The starting design is a 117-residue nanobody that sits against helices and neighbouring loops of a glycosyltransferase.

Target sequence: MDQRTSSHTLVYIVRPGENEELRMSLRSLRNLPHDEVWIVGDKPSWVSDEVNFIQGNLGPTSHDNVYNNIRLACAHPDVADEFVIMNDDFFITEQMPTIPNWYRSTLDEHIALPRVQRQRGWWLESLTLTRIALLAHGIKVPLSYELHVPFAVNKAAMGETLTQFSYVNPGNPPQWRSLYGNMHQIPAEPHEDCKRYVGNELVRPLHSCDDGSFFLIERELQQLFPEPSKYEVT

Starting nanobody: QVQLVESGGGLVQPGGSLRLSCAASRSIANVDRAGWYRQAPGKERESVASHILGILTFYADSVKGRFTISRDNAKNTVYLQMNSLKPEDTAVYYCTTLIVARKEHSWGQGTQVTVSS

The two are predicted to dock like this:
Amino acid sequence: MDQRTSSHTLVYIVRPGENEELRMSLRSLRNLPHDEVWIVGDKPSWVSDEVNFIQGNLGPTSHDNVYNNIRLACAHPDVADEFVIMNDDFFITEQMPTIPNWYRSTLDEHIALPRVQRQRGWWLESLTLTRIALLAHGIKVPLSYELHVPFAVNKAAMGETLTQFSYVNPGNPPQWRSLYGNMHQIPAEPHEDCKRYVGNELVRPLHSCDDGSFFLIERELQQLFPEPSKYEVT
Amino acid sequence: QVQLVESGGGLVQPGGSLRLSCAASRSIANVDRAGWYRQAPGKERESVASHILGILTFYADSVKGRFTISRDNAKNTVYLQMNSLKPEDTAVYYCTTLIVARKEHSWGQGTQVTVSS
């Protein structure tokens, strides 16, 4: 396989506050080829000057922050034309030389999951708004790209997509992964999600968690990544 | 573009009820989402209730069982029935409609609801 030597620009969308998940995610980047790291949102006090920073999290809600922080990255002249969107709870647990191109299922199949239907909250509303918008723009069978994995994008294409669909937000934005993936017909394979809610075993090559489950894996991550990265002040 | 005018707000004691109305300037039969959101001073704006494609109804957890969204297509009006009102329901309430095919998301000017003894 002719693998081009490439370095990715990584763009983290980061919530306010101290963020030990982010610390471990940044350490795990030794397993992911990259040259620049950006944070959009808030910069935790321990993050070093090796990380580029864009102030975001401008509201009005925490859900709007994710959507709009990505738009800020897309609008910034110094952010590379191609970049990879990262969450602070992505842990690269083995060498990952390429960014996966995955989708979950059709969007209808995702919406129909009993877990999604039981909640009837912001998530179901957002997925449904995403579906309506994609169908109205001529996507016949929308896919769900809603997996917790690094997500590679073209800067201009993502910026245009999110601006195009901003009107669909009633106070709960549509889902940016599925907007981008469907509007640009990103070739992808079906895959299981990497997010885990219980247990202490790390998924390879990529593990993701939520706030409530980080403590279950924190020790294993510390054992796997004991050395501070260059992205941490000493 | 659809014009939306809210009415029915006011001052009410805790435990009381109000019915908000949102009159639309044209037909709402083909509206993809009709809904209500609210914002109190110094707080994040939040979606309160929505009715999507006539088959999905969403309510914020803080209002479930107390608030009911409905619409009357013949009168081009969206309603929010608010029962068992609490001081934390105090906010400006905004009516919204979304028509995706027209890229049209309309907001009203808002109506004040104040719940105080």

Numbering is sequential along each chain, with no antibody scheme. The binder's R33 forms a salt bridge with target E125, and its S50 hydrogen-bonds to the same glutamate. CDR2 lies along target T128 and I132, while CDR3 covers target Y167, V168 and P170. All structures and outcomes here are computed, and none has been tested experimentally.

## Larger hydrophobes in CDR3

What does L98→W + V100→L do to binding? It reduces predicted binding. W98 keeps the leucine's contacts with target Y167 and V168 and also reaches L129. Binder position 100, however, loses target I132 and its backbone hydrogen bond to Y167. The added bulk may shift the loop, though either substitution could be responsible.

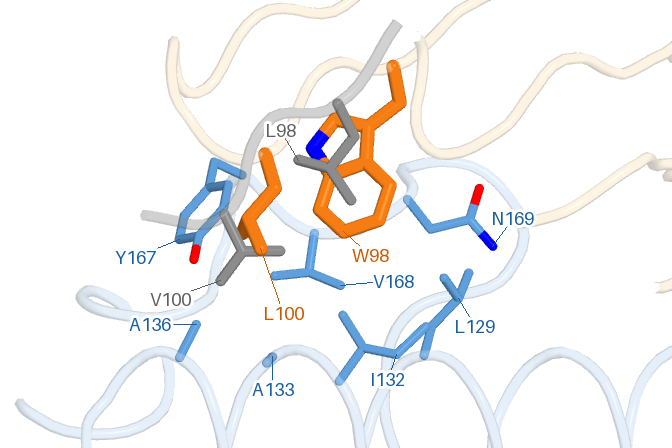
L98→W + V100→L near target L129, A136 and Y167, with old side chains grey, new ones orange and target residues blue. Dashes in these pictures mark polar contacts in a single prediction; the description keeps to bonds found in a majority of the models.

## Tyrosine at 32, glycine at 50

Can D32→Y + S50→G out-bind the baseline, still the starting design? No, it is predicted to fall short. Binder D32 grazes target I132 and binder S50 bonds to E125, but the variant has no reliable placement to compare. Glycine lacks the serine's hydroxyl, which is one possible cost.

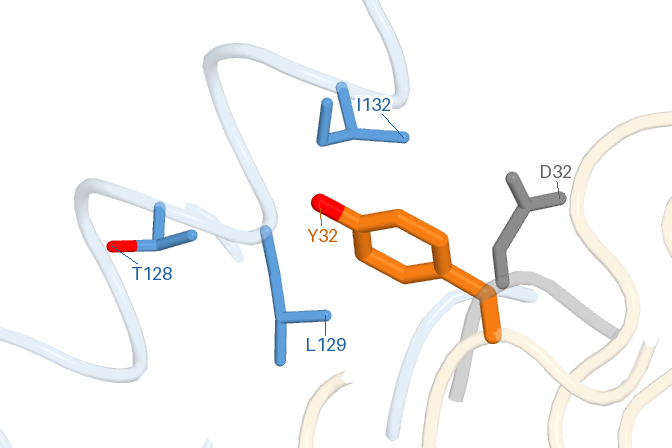
D32→Y beside target T128, L129 and I132.

## Smaller side chains at 32 and 98

Is complex formation favoured or disfavoured by D32→A + L98→T? Strongly favoured, in the prediction, and this variant becomes the baseline. T98 still rests against target Y167 and V168 and adds a hydrogen bond to the V168 backbone, which leucine's side chain cannot make. A32 only brushes target L129 and I132, but removes a charge beside these hydrophobic residues. Binder Y37 also gains a bond to target N169. Either substitution, or both, may supply the gain.

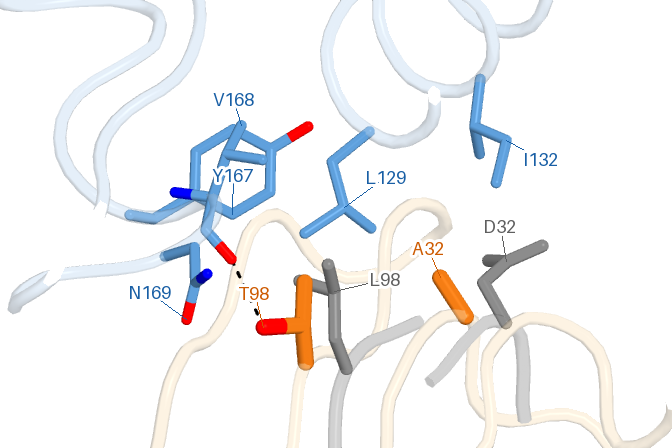
D32→A + L98→T with target L129, I132, Y167, V168 and N169.

## Asparagine at 33, alanine at 50

What verdict describes the predicted effect of R33→N + S50→A on binding? Decline, and a steep one. The variant finds no dependable pose. Asparagine cannot reproduce the salt bridge to target E125, nor alanine the hydrogen bond, suggesting that this glutamate anchors the interface.

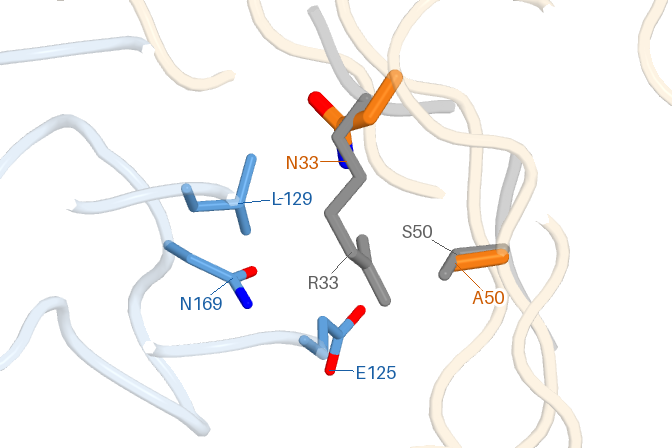
R33→N + S50→A laid onto the baseline pose, near target E125, L129 and N169.

## Arginine at 103

How does K103→R affect binding? It enhances predicted binding and is carried forward. The CDR3 lysine lies against target Y167; arginine keeps that contact and also meets target H137, hydrogen-bonding to it. Since the charge is unchanged, the reach and broad shape of the guanidinium group probably matter.

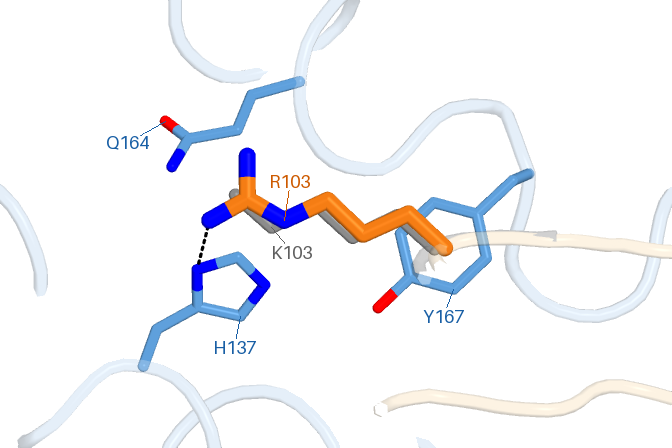
K103→R with target H137, Q164 and Y167.

## Methionine and proline in CDR2

Can I52→M + Y59→P beat the baseline? Yes, it is predicted to, and both substitutions stay. Flexible M52 adds target T128 to the isoleucine's contacts with E125 and L129. Where Y59 skims target R120 and G121, P59 settles against G121, W122 and E125. Binder L56 also gains a backbone hydrogen bond to target R120, so the benefit may come from reseating this whole stretch.

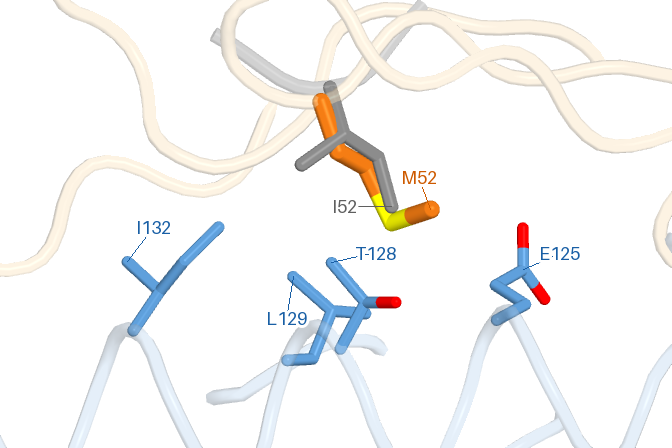
I52→M beside target E125, T128, L129 and I132.

## Phenylalanine at 98

Does T98→F favour or disfavour the complex? It heavily disfavours it in the model. Baseline T98 touches target Y167 and V168 and now bonds to the N169 backbone; with phenylalanine, no trustworthy pose emerges. The ring lacks a hydroxyl and may be too large, consistent with the earlier tryptophan variant.

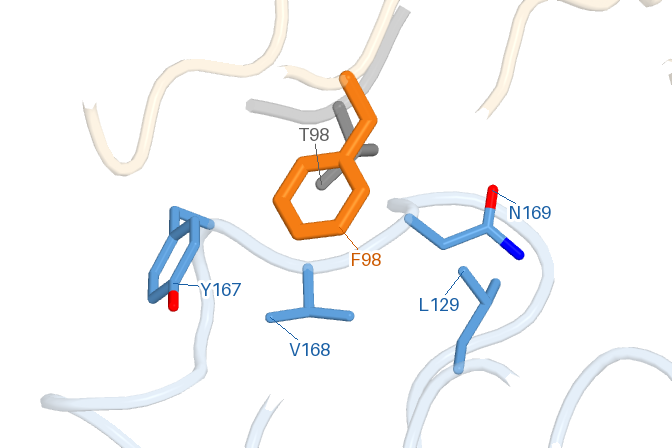
T98→F with target L129, Y167, V168 and N169.

## Tyrosine at 50, alanine at 57

In brief, what follows from S50→Y + T57→A? A large decline in predicted binding. The variant cannot be placed with confidence. Tyrosine may crowd the spot where serine bonds to target E125, while alanine offers less surface than threonine to target R120, L124 and E125.

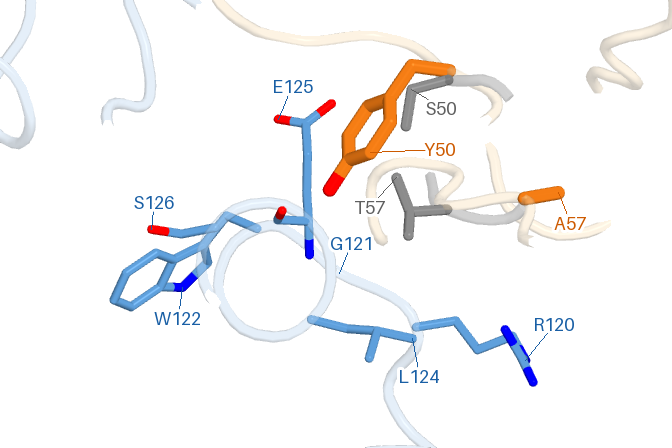
S50→Y + T57→A laid onto the baseline pose, near target R120, L124 and E125.

## Lysine at 59, tyrosine at 105

What is the consequence of P59→K + H105→Y? Greatly reduced binding is predicted. K59 gives up the proline's seat on target G121, W122 and E125 and finds no lasting partner. Y105 keeps target P170 but trades N169 for Y167. Binder R33 and Y37 also lose their hydrogen bonds to target N169, so the cost may be spread across the interface.

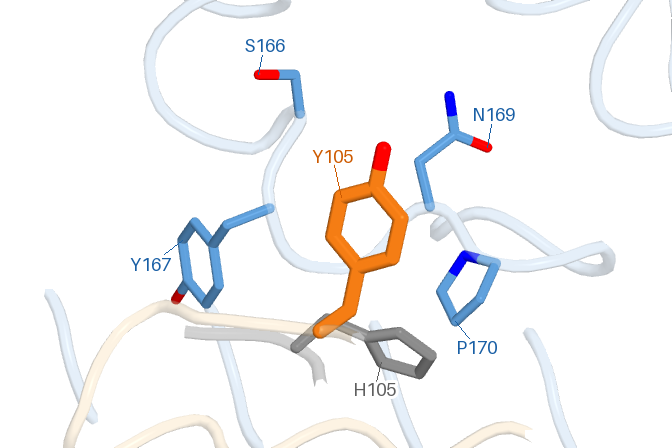
H105→Y beside target Y167, N169 and P170.

## Aspartate at 32, valine at 52

Could A32→D + M52→V bind more tightly than the baseline? No, the prediction puts it far behind. The shorter V52 hardly reaches target E125, T128 and L129, which methionine covers. The restored D32 presses against target I132, putting a charge on a hydrophobic surface. Both are plausible costs.

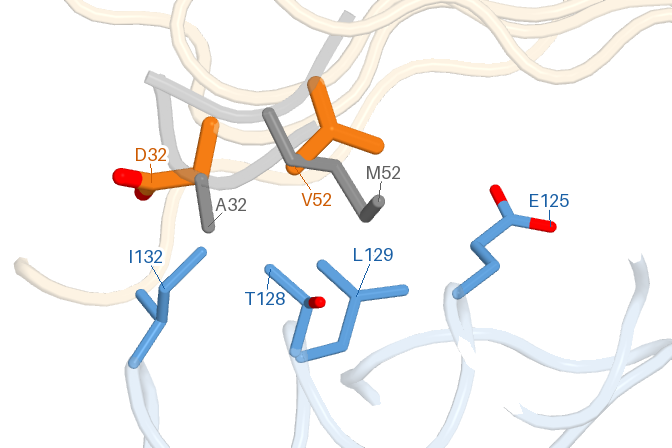
A32→D + M52→V with target E125, T128, L129 and I132.

## Aspartate at 104

Is the complex helped or hindered by E104→D? Severely hindered, as computed. Either acid only grazes target Y167, so the local contacts do not explain the result. Elsewhere, binder T98 and E44 lose hydrogen bonds to the backbones of target N169 and S62, respectively, hinting at an indirect shift in how the nanobody sits.

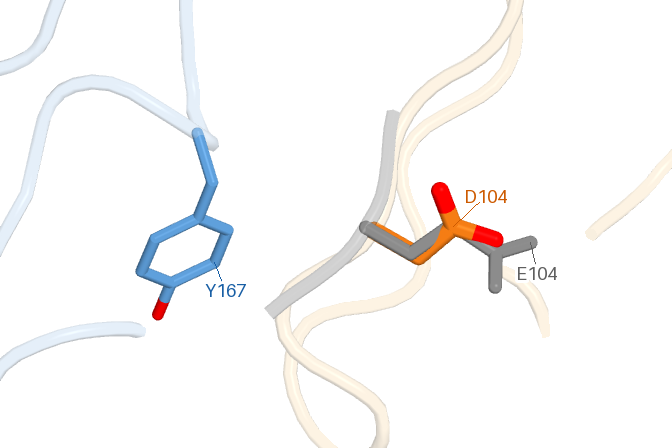
E104→D beside target Y167.

## Isoleucine at 58, leucine at 59

Which word sums up predicted binding for F58→I + P59→L? Decline. I58 contacts target R120, G121, W122 and E125 but loses the backbone hydrogen bond to R120, as does binder L56. L59 retains only a faint touch on target W122. The new packing apparently fails to make up for the lost backbone bonds and the proline's fit.

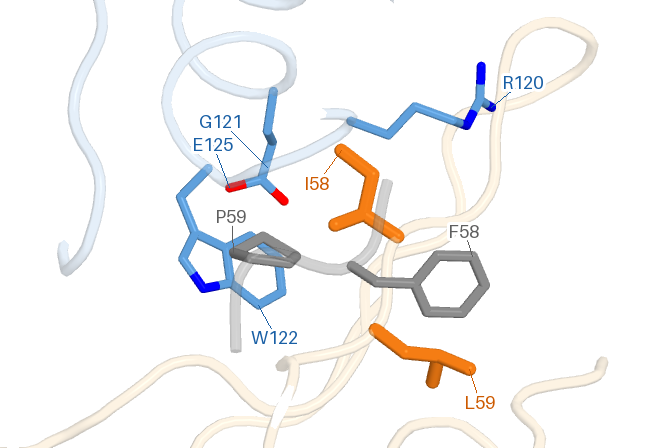
F58→I + P59→L with target R120, G121, W122 and E125.

## Glutamine at 50

What happens to binding with S50→Q? It is predicted to drop sharply. Glutamine lies against target E125 without the serine's hydrogen bond, and binder R33 loses its bond to target N169. Polarity alone seems insufficient here: the side chain probably has to be short as well.

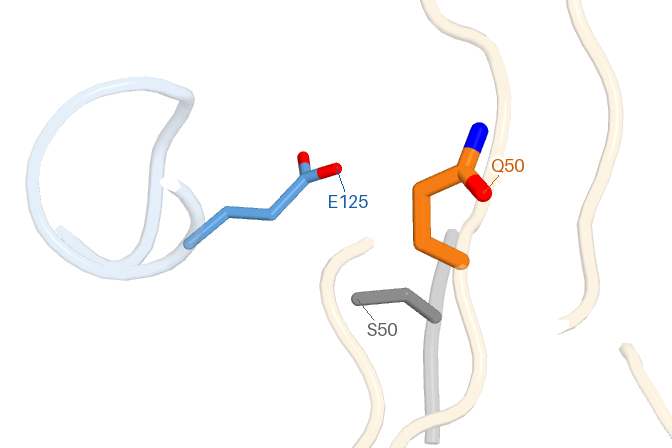
S50→Q beside target E125.

## Lysine at 33, isoleucine at 58

Can R33→K + F58→I outdo the baseline? No, its modelled binding falls short. K33 preserves the salt bridge to target E125 and the bond to N169, but loses arginine's packing against both. I58 keeps the backbone bond to target R120, while binder Y37 loses its bond to target N172. Arginine's shape may matter beyond its charge, although this pair does not isolate it.

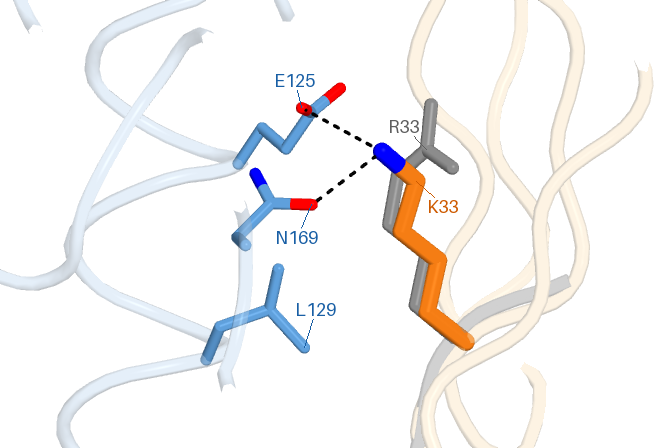
R33→K with target E125, L129 and N169.

## Aspartate at 55, phenylalanine at 59

Is complex formation favoured by I55→D + P59→F? No, it is predicted to be disfavoured. I55 lightly touches target R120, L124 and T128, whereas D55 holds no stable contact. F59 merely skims target W122, and binder L56 loses its backbone bond to target R120. Once again, replacing the proline accompanies a loss of close contact at that position.

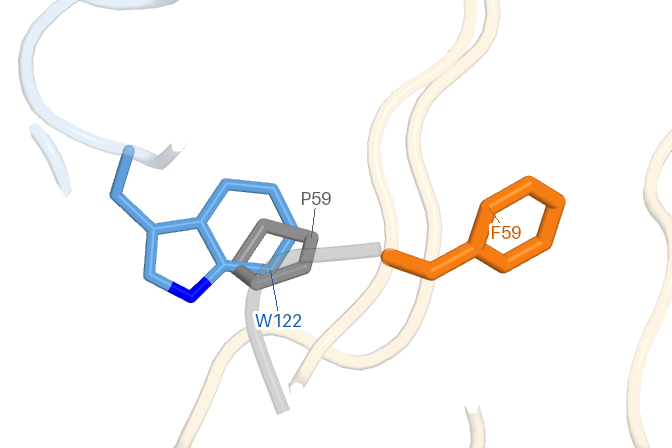
P59→F beside target W122, with the old binder laid onto the new pose.

## What this target wants

The best design carries D32→A + I52→M + Y59→P + L98→T + K103→R. It is predicted to bind far better than the start, with a confidently modelled interface.

Final nanobody: QVQLVESGGGLVQPGGSLRLSCAASRSIANVARAGWYRQAPGKERESVASHMLGILTFPADSVKGRFTISRDNAKNTVYLQMNSLKPEDTAVYYCTTTIVARREHSWGQGTQVTVSS

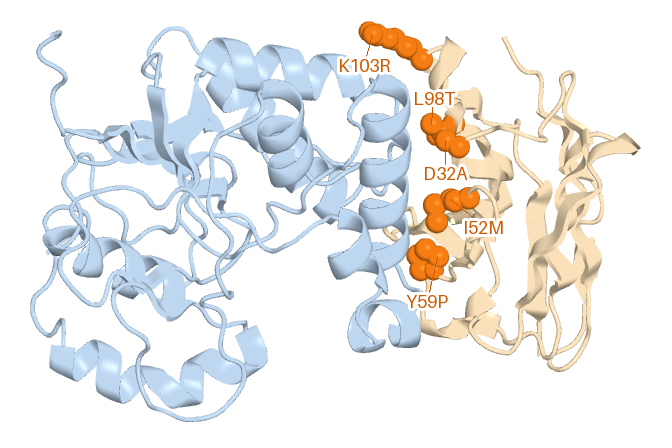
The whole final complex, with the target pale blue, the binder pale orange and side chains that differ from the start as orange spheres.

The predictions favour a polar centre around target E125, served by arginine at binder position 33 and serines at 47 and 50. They also favour hydrogen bonds to the target loop around N169, from binder R33, framework Y37 and a compact threonine at 98.

Along the target helix bearing T128, L129 and I132, the preferred binder combines small, uncharged A32 with long, flexible M52. Its P59 fits against target G121 and W122, while the backbones of binder residues 56 and 58 hold target R120. The preferences at 32, 52 and 59 rest on paired substitutions, whereas arginine at 103, beside target Y167, helps on its own.

In the binder, the predictions argue against aromatic bulk at 98, replacing S50, R33 or P59, and shortening E104, even though that glutamate scarcely meets the target.